# Fitting a minibinder to a copper-binding protein

Charged and oily groups sit close together at this site on an alphaproteobacterial copper-binding protein. Arginines and polar amides share the surface with prolines and a leucine. A binder has to cover nonpolar atoms without stripping water from polar groups and leaving them unpartnered.

The target's sequence: MTSLTRRLFLSLAASLVPASAVAHHGWGGYDTSKSFTVTGKILKSTFENPHCQIEMEIGGKHWHFVLAPPLRMQARGATRELISPGKTCTVFGYPHSSKPDEARIEYIVLDGKRIELR

The starting binder, a 91-residue miniprotein: MEFKSIDDIKAYAKKFIKENPEEVKKNKKKAAKKIAKKLKKENEDNLDSIIEVIAEYQSPDEDEEYKKDMIKEIKADPEESFETFIMNLLQ

Computed backbone of the complex, before any changes:
């Protein structure tokens, strides 16, 4: 079976495919075995290509959280205003395998609403 | 005009800026909305190529499934998606 044919069918049947349990495509630089969820205040944010970002201090450590691109953030309701400095959020994500202060976020909770970024 | 890369979209936006420098300087968000509307209107028969360029730029290290979802999200409201994208180019 060909790689292209399999990917095409999987993409066409995306609504029928159960959620992956092991790994998420396109996230290869992040360690999915070390997932975490944290709540805190947004110290800085950027709403820019190729990914929006927020910075938070958690347990004395300064984190850089990689979010979704602006288009995905907007489409799913994670607006620039909701991630502005001073706002509180909860993030669930995975730390970068080699960058100690970076993580990529799978979902973010803003104003009590869970927003998927993947 | 053919849209094969992000540079083509940047050139489209730069043309508007060159033709409307004070409007862009005065209100970037309003300018981005106008550019997005014009881009969509002038390229109704070629939206898929513009959407593909945007999706590729927004998902540089992502798999085909991530990119396909991005394309679906852009197609749901192309004008709004173009506005957001262009606004970020003008920053």
């Amino acid at each position: 079976m060909t790689s292209l044919t399999r990917r095409l069918f999987l993409s066409l049947a995306a609504s029928l495919v159960p959620a992956s349990a092991v790994a998420h495509h396109g996230w290869g630089g992040y360690d999915t075995s070390k997932s975490f969820t944290v709540t805190g205040k947004i110290l800085k944010s950027t709403f820019e290509n190729p990914h929006c970002q927020i910075e938070m201090e958690i347990g004395g450590k300064h984190w850089h959280f990689v979010l979704a691109p602006p288009l995905r953030m907007q489409a799913r309701g994670a607006t620039r205003e909701l991630i502005s400095p001073g706002k509180t959020c909860t993030v669930f994500g995975y730390p970068h395998s080699s960058k100690p202060d970076e993580a990529r976020i799978e979902y973010i909770v803003l104003d009590g609403k869970r927003i998927e970024l993947r | 005009m053919e849209f094969k890369s992000i540079d083509d979209i940047k050139a489209y936006a730069k043309k508007f800026i060159k033709e409307n420098p004070e409007e862009v300087k005065k209100n970037k968000k309003k300018a981005a909305k106008k550019i997005a509307k014009k881009l969509k209107k002038e390229n109704e028969d070629n939206l898929d190529s513009i959407i593909e360029v945007i999706a590729e730029y927004q998902s540089p290290d992502e798999d085909e499934e991530y990119k396909k979802d991005m394309i679906k999200e852009i197609k749901a409201d192309p004008e709004e998606s173009f506005e957001t994208f262009i606004m970020n180019l003008l920053q």

All structures and binding effects here are predictions, and none has been measured. Every mutation is made in the binder, and each mutant is compared with the working design, the best one so far. At first this is the starting binder, which the model cannot place confidently on the target.

## 1. Lysine at position 80

Might E80→K, in the binder's sixth helix, be expected to weaken binding?

No, binding should be similar. The mutation reverses a charge, but the lysine makes no lasting contact with the target, which may be why it matters so little here. The starting binder remains the working design.

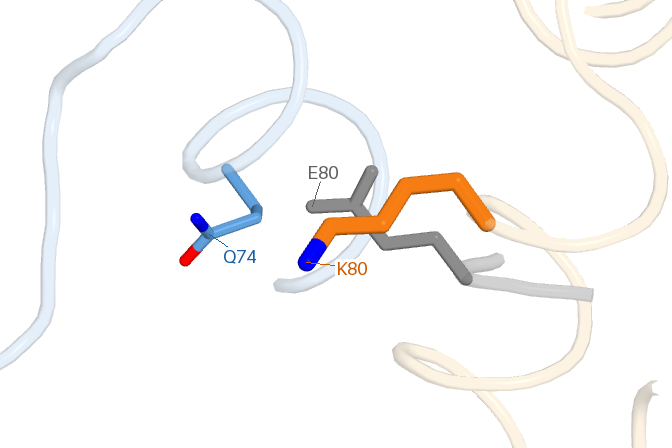
E80→K is shown with the target's Q74, with the old side chain in gray, the new one in orange and target residues in blue. Here and below, any dashes link polar atoms that lie close in one sampled model; the description keeps to bonds found in a majority of the models.

## 2. Lysine at position 58

Is predicted binding better after Q58→K, in the fourth helix, or not?

It is not; it is worse. A neutral amide becomes a long, positive side chain, which could be unwelcome near an arginine-rich site. Neither version has a reliable pose, however, so no contact explains the result. Q58 stays.

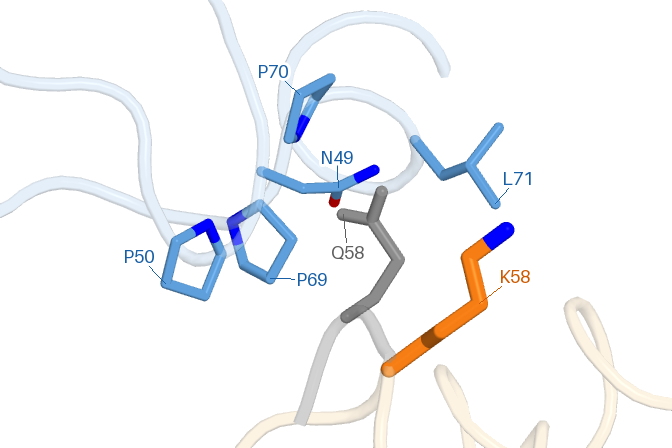
Q58→K is shown with the target's N49, P50, P69, P70 and L71.

## 3. Two tryptophans and a glutamine

Is a mutant combining E73→W in the fifth helix with E80→Q and F85→W in the sixth expected to keep, gain or lose binding?

It is likely to lose binding. Two negative charges go and two bulky indole rings arrive, yet the binder still finds no well-defined position. The loss cannot be assigned to any one mutation, and all three are dropped.

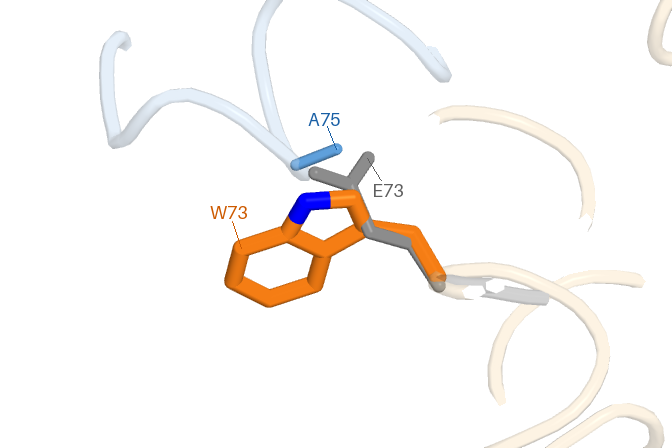
E73→W is shown with the target's A75, with the old binder laid onto the new pose.

## 4. Leucine at position 66

How does Y66→L, in the fifth helix, alter the predicted interaction?

It diminishes it. Leucine is hydrophobic but lacks tyrosine's flat ring and hydroxyl. With the placement uncertain both before and after, there is no telling which feature is missed. Y66 stays.

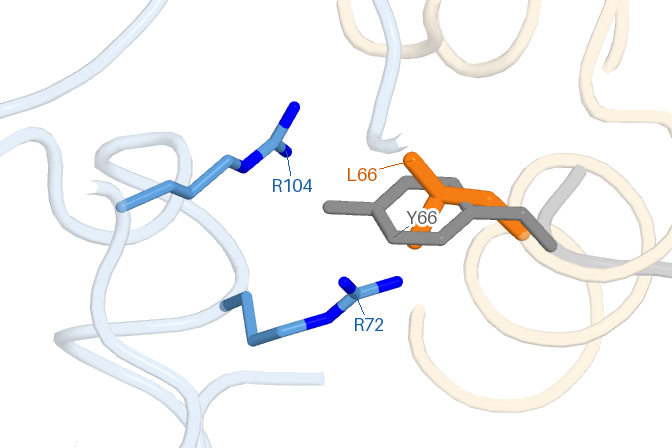
Y66→L is shown with the target's R72 and R104, with the old binder laid onto the new pose.

## 5. Positions 58, 73 and 80

Would a mutant with Q58→S, E73→D and E80→K be predicted to bind less well than the working design?

No, it should bind far better, and a confident pose appears. The binder's D73 forms salt bridges with the target's R72 and R76 and lies against A75 and R76. Its S58 just grazes the target's N49, P69 and L71, while K80 rests against Q74.

Aspartate keeps glutamate's charge on a shorter arm, which may suit the arginine pair, and serine may leave room for a closer approach. Neither is tested alone, and E80→K did little by itself, so the credit belongs to the set. All three enter the working design.

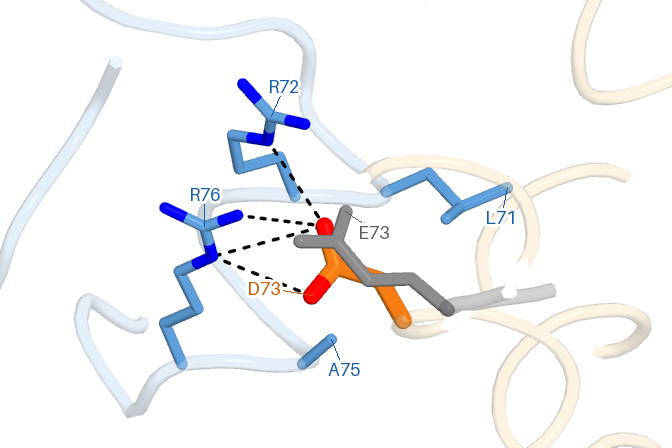
E73→D is shown with the target's L71, R72, A75 and R76.

## 6. Positions 62, 84 and 91

Might E62→I in a loop, T84→I in the sixth helix and Q91→E at the chain's end together be expected to weaken binding?

Yes, much poorer binding is expected, and the pose becomes unreliable. In the working design, E62 forms a salt bridge with the target's R104, T84 sits against its P70 and Q74, and Q91 touches its E48. Isoleucine cannot pair with arginine and may crowd position 84, while a glutamate at 91 could repel E48. Any of these might contribute, and none is kept.

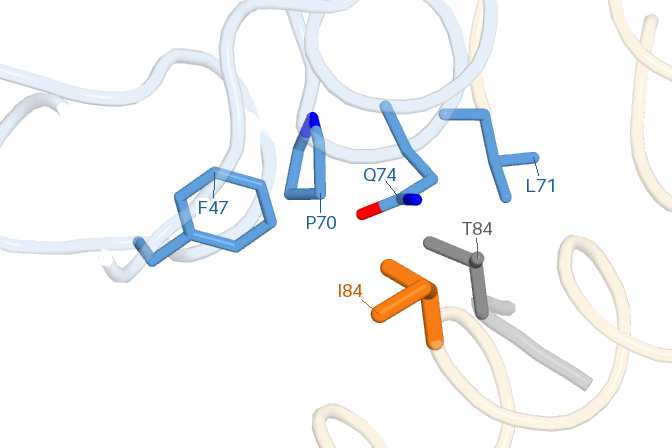
T84→I is shown with the target's F47, P70, L71 and Q74.

## 7. Tyrosine at position 62

Is predicted binding better after E62→Y alone, or not?

No, it is far worse. Tyrosine can stack against arginine, but it has no negative charge to sustain the salt bridge with the target's R104. The binder loses its defined pose, suggesting that this ion pair helps anchor it. E62 stays.

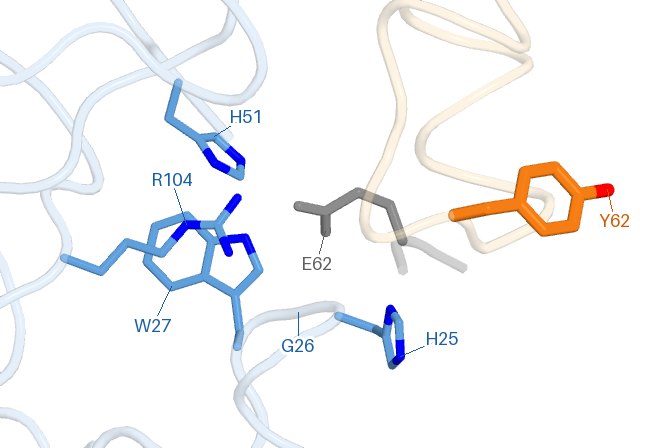
E62→Y is shown with the target's H25, G26, W27, H51 and R104.

## 8. Glutamine at position 62

Should E62→Q be expected to keep, gain or lose binding?

It is likely to lose a great deal. Glutamine nearly matches glutamate in size and can form hydrogen bonds, yet the model can no longer settle on a pose. This points to charge, more than shape, as what the target's R104 needs. The mutant is set aside.

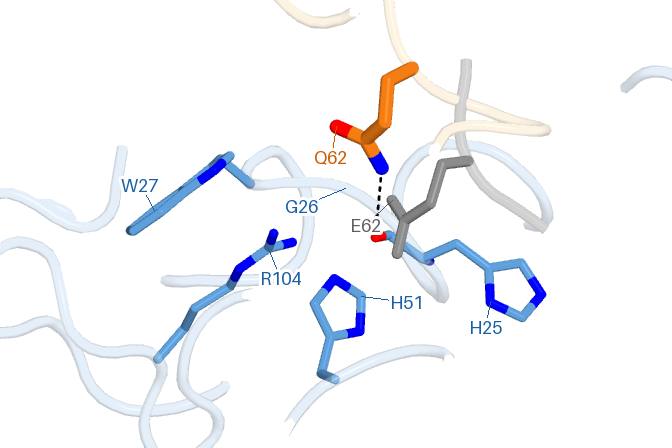
E62→Q is shown with the target's H25, G26, W27, H51 and R104.

## 9. Positions 54, 62 and 66

How do I54→R in the fourth helix, E62→K and Y66→F together alter the predicted interaction?

They greatly diminish it, leaving no dependable pose. The binder's I54 normally lies against the target's L71, while Y66 touches R72 and R118 and makes a backbone hydrogen bond with R72. The mutant puts a charge at the oily L71 contact and a lysine where R104 had an acidic partner. Losing E62 could be enough, but the effects are not separated. The working design is unchanged.

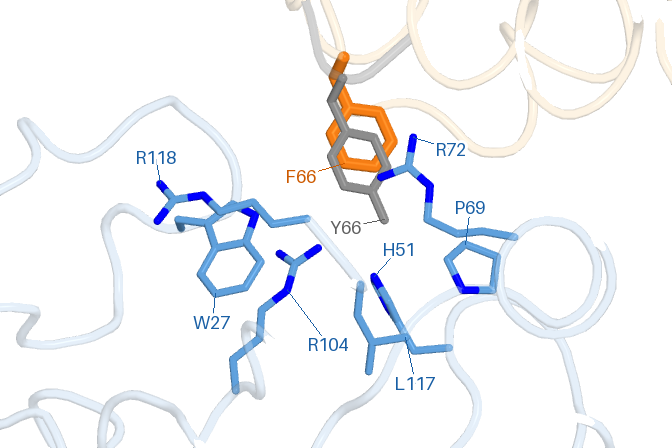
Y66→F is shown with target residues including P69, R72, R104 and R118, with the mutant laid onto the earlier design's pose.

## 10. Histidine at position 62

Would E62→H be predicted to bind less well than the working design?

Yes, far less well. Histidine is polar but usually neutral or positive, so it cannot replace the carboxylate facing the target's R104. As with tyrosine and glutamine, the placement becomes uncertain, and E62 is retained.

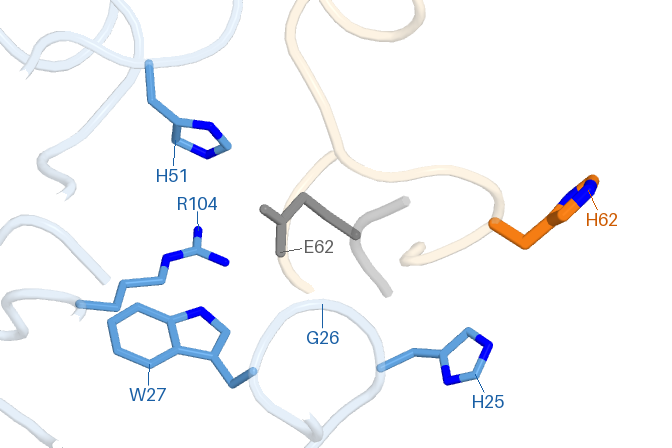
E62→H is shown with the target's H25, G26, W27, H51 and R104, with the mutant laid onto the earlier design's pose.

## 11. Glycine at position 63

Might the loop mutation D63→G be expected to weaken binding?

Yes, poorer binding is expected. D63 has no persistent contact with the target, and glycine only brushes the target's H25, so the contacts do not explain the loss. Glycine may loosen the loop that presents E62, or the missing charge may matter at a distance. D63 stays.

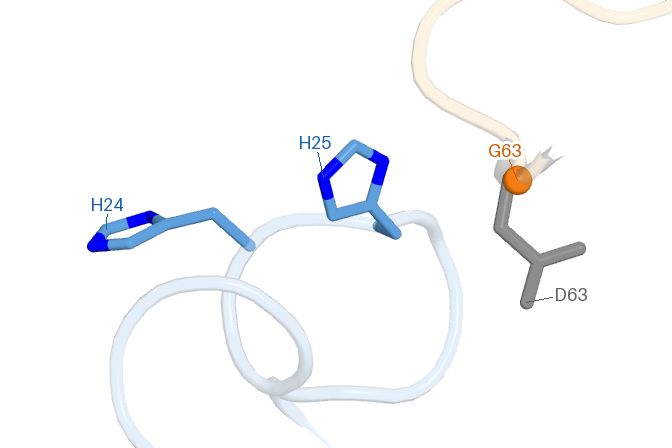
D63→G is shown with the target's H24 and H25.

## 12. Phenylalanine at position 66

Is predicted binding better after Y66→F alone, or not?

No, it is worse, though the pose survives. Phenylalanine keeps both the packing and the backbone hydrogen bond with the target's R72, but trades contact with R118 for P69. The binder's E62 also gains a hydrogen bond to the target's H51, yet the new contacts bring no net benefit. Only a hydroxyl has been removed, so the polar tip of tyrosine may suit these arginine surroundings. Y66 is kept.

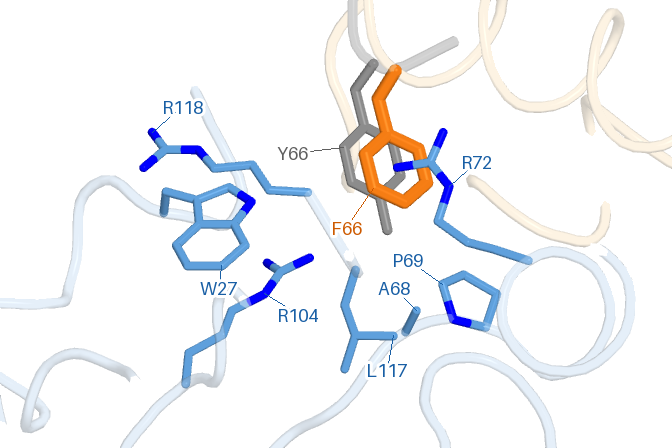
Y66→F is shown with target residues including P69, R72, R104 and R118.

## 13. Valine at position 54

Is I54→V expected to keep, gain or lose binding?

It is likely to lose binding. Isoleucine sits snugly against the target's L71, whereas valine, one carbon smaller, scarcely reaches it. Hydrophobic packing depends on close fit, and the shorter side chain probably leaves a gap. The mutation is not adopted.

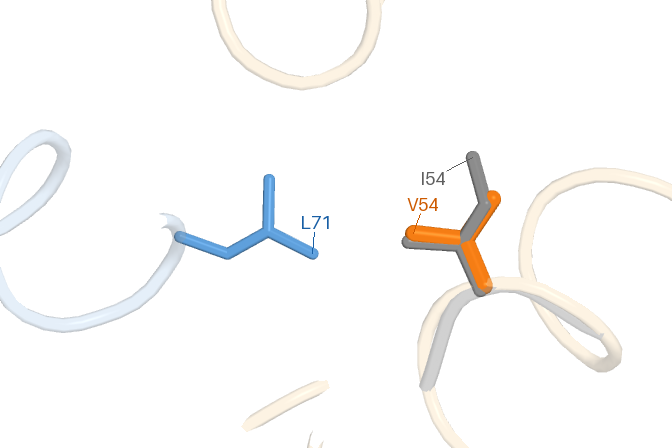
I54→V is shown with the target's L71, with the old binder laid onto the new pose.

## 14. Positions 58, 73 and 80 revisited

How do S58→E, D73→E and K80→A together alter the predicted interaction?

They diminish it sharply, and no clear pose remains. Position 58 gains bulk and charge beside the target's P69 and L71. The acid that paired with R72 and R76 grows longer, and the lysine that lay against Q74 is cut back to a methyl group. No single cause is isolated, but keeping a negative charge at 73 is not enough to hold this mutant in place. S58, D73 and K80 stay.

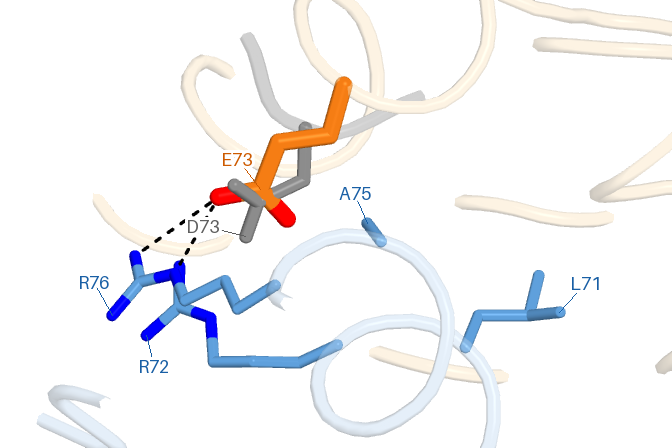
D73→E is shown with the target's L71, R72, A75 and R76.

## 15. Threonine at position 88

Would N88→T, in the sixth helix, be predicted to bind less well than the working design?

No, it should bind better. Threonine keeps asparagine's contact with the target's P70 and adds a hydrogen bond to N49. Its methyl and hydroxyl groups seem well matched to a spot where a proline adjoins an amide. The binder's Q91 also gains hydrogen bonds to the target's R80 and the backbone of F47. T88 joins the working design.

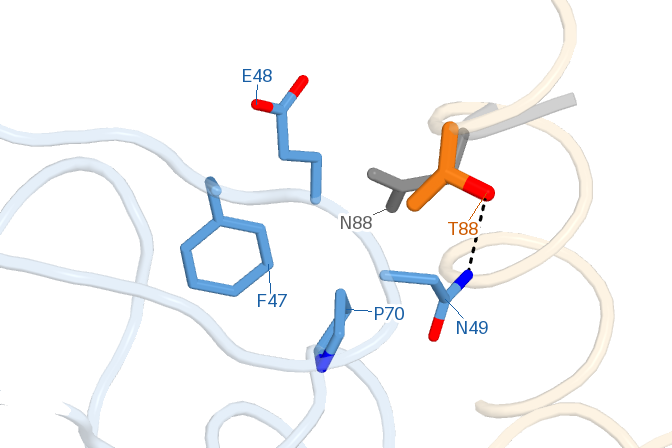
N88→T is shown with the target's F47, E48, N49 and P70.

## 16. Leucine at position 54

Might I54→L be expected to weaken binding?

No, it should bind far better. Both side chains lie against the target's L71, but leucine branches farther from the backbone and generally suits helices better. The binder's S58 now settles against the target's P69, while its F85 loses contact with L71. The contacts alone do not account for so large a gain. Given the valine result, a better-shaped fit around L71 is a reasonable inference. L54 is carried forward.

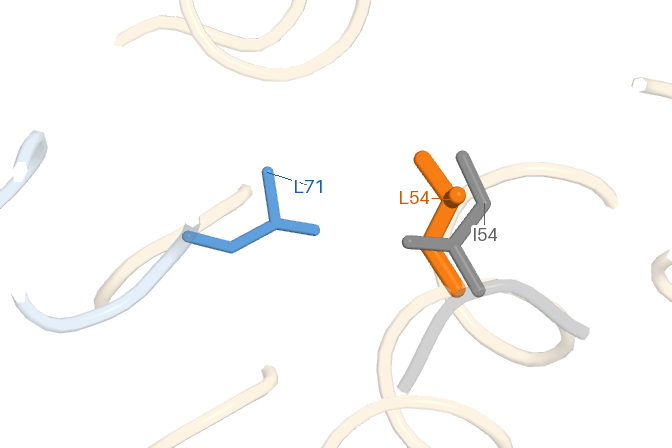
I54→L is shown with the target's L71.

## 17. Positions 62, 84 and 88

Is predicted binding better after E62→L, T84→L and T88→N together, or not?

No, it is far worse, and the binder no longer has a trustworthy pose. Leucine at 62 cannot pair with the target's R104. The second leucine adds bulk where T84 fits against P70, L71 and Q74, and asparagine undoes the earlier gain at 88, beside P70. Every replacement of E62 has fared badly, so position 84 cannot be judged separately. None of the three is kept.

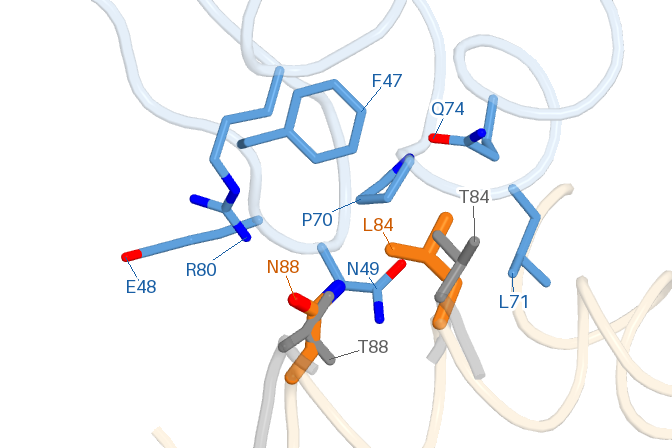
T84→L and T88→N are shown with the target's F47, E48, N49, P70, L71, Q74 and R80.

## What the predictions favor

The best design is mutant 16, which carries I54→L, Q58→S, E73→D, E80→K and N88→T. It has a confidently modelled interface and is predicted to bind far better than the starting binder.

Its sequence: MEFKSIDDIKAYAKKFIKENPEEVKKNKKKAAKKIAKKLKKENEDNLDSIIEVLAEYSSPDEDEEYKKDMIKDIKADPEKSFETFIMTLLQ

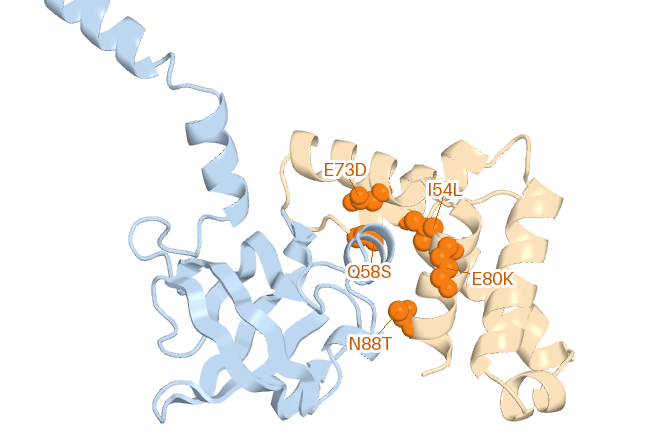
The final complex shows the target in pale blue, the binder in pale orange and the side chains that differ from the start as orange spheres.

The predictions favor acids facing the target's arginines. The clearest case is the binder's E62, paired with R104. The binder's D73 bridges R72 and R76, although its advantage over glutamate is never tested alone.

They also favor close packing over the target's P69, P70 and L71. Leucine is the best residue tried at binder position 54, where it shares L71 with I74 and T84. The small S58 and the nonpolar M70 meet P69, while T84 and T88 cover P70. The hydrogen bond from T88 to N49 is absent from the final model, so it may be dispensable.

Around this patch, tyrosine is preferred at binder position 66, against the target's R72. The binder's Y57 meets N49, K80 meets Q74, and Q91 forms hydrogen bonds with R80 and the F47 backbone.

The changes to avoid, by these predictions, are removing the negative charge at 62, shrinking 54 to valine, putting glycine at 63 and replacing Y66 with phenylalanine or leucine. Long, charged side chains at 58 and larger hydrophobic ones at 84 also look unfavorable, though on weaker evidence.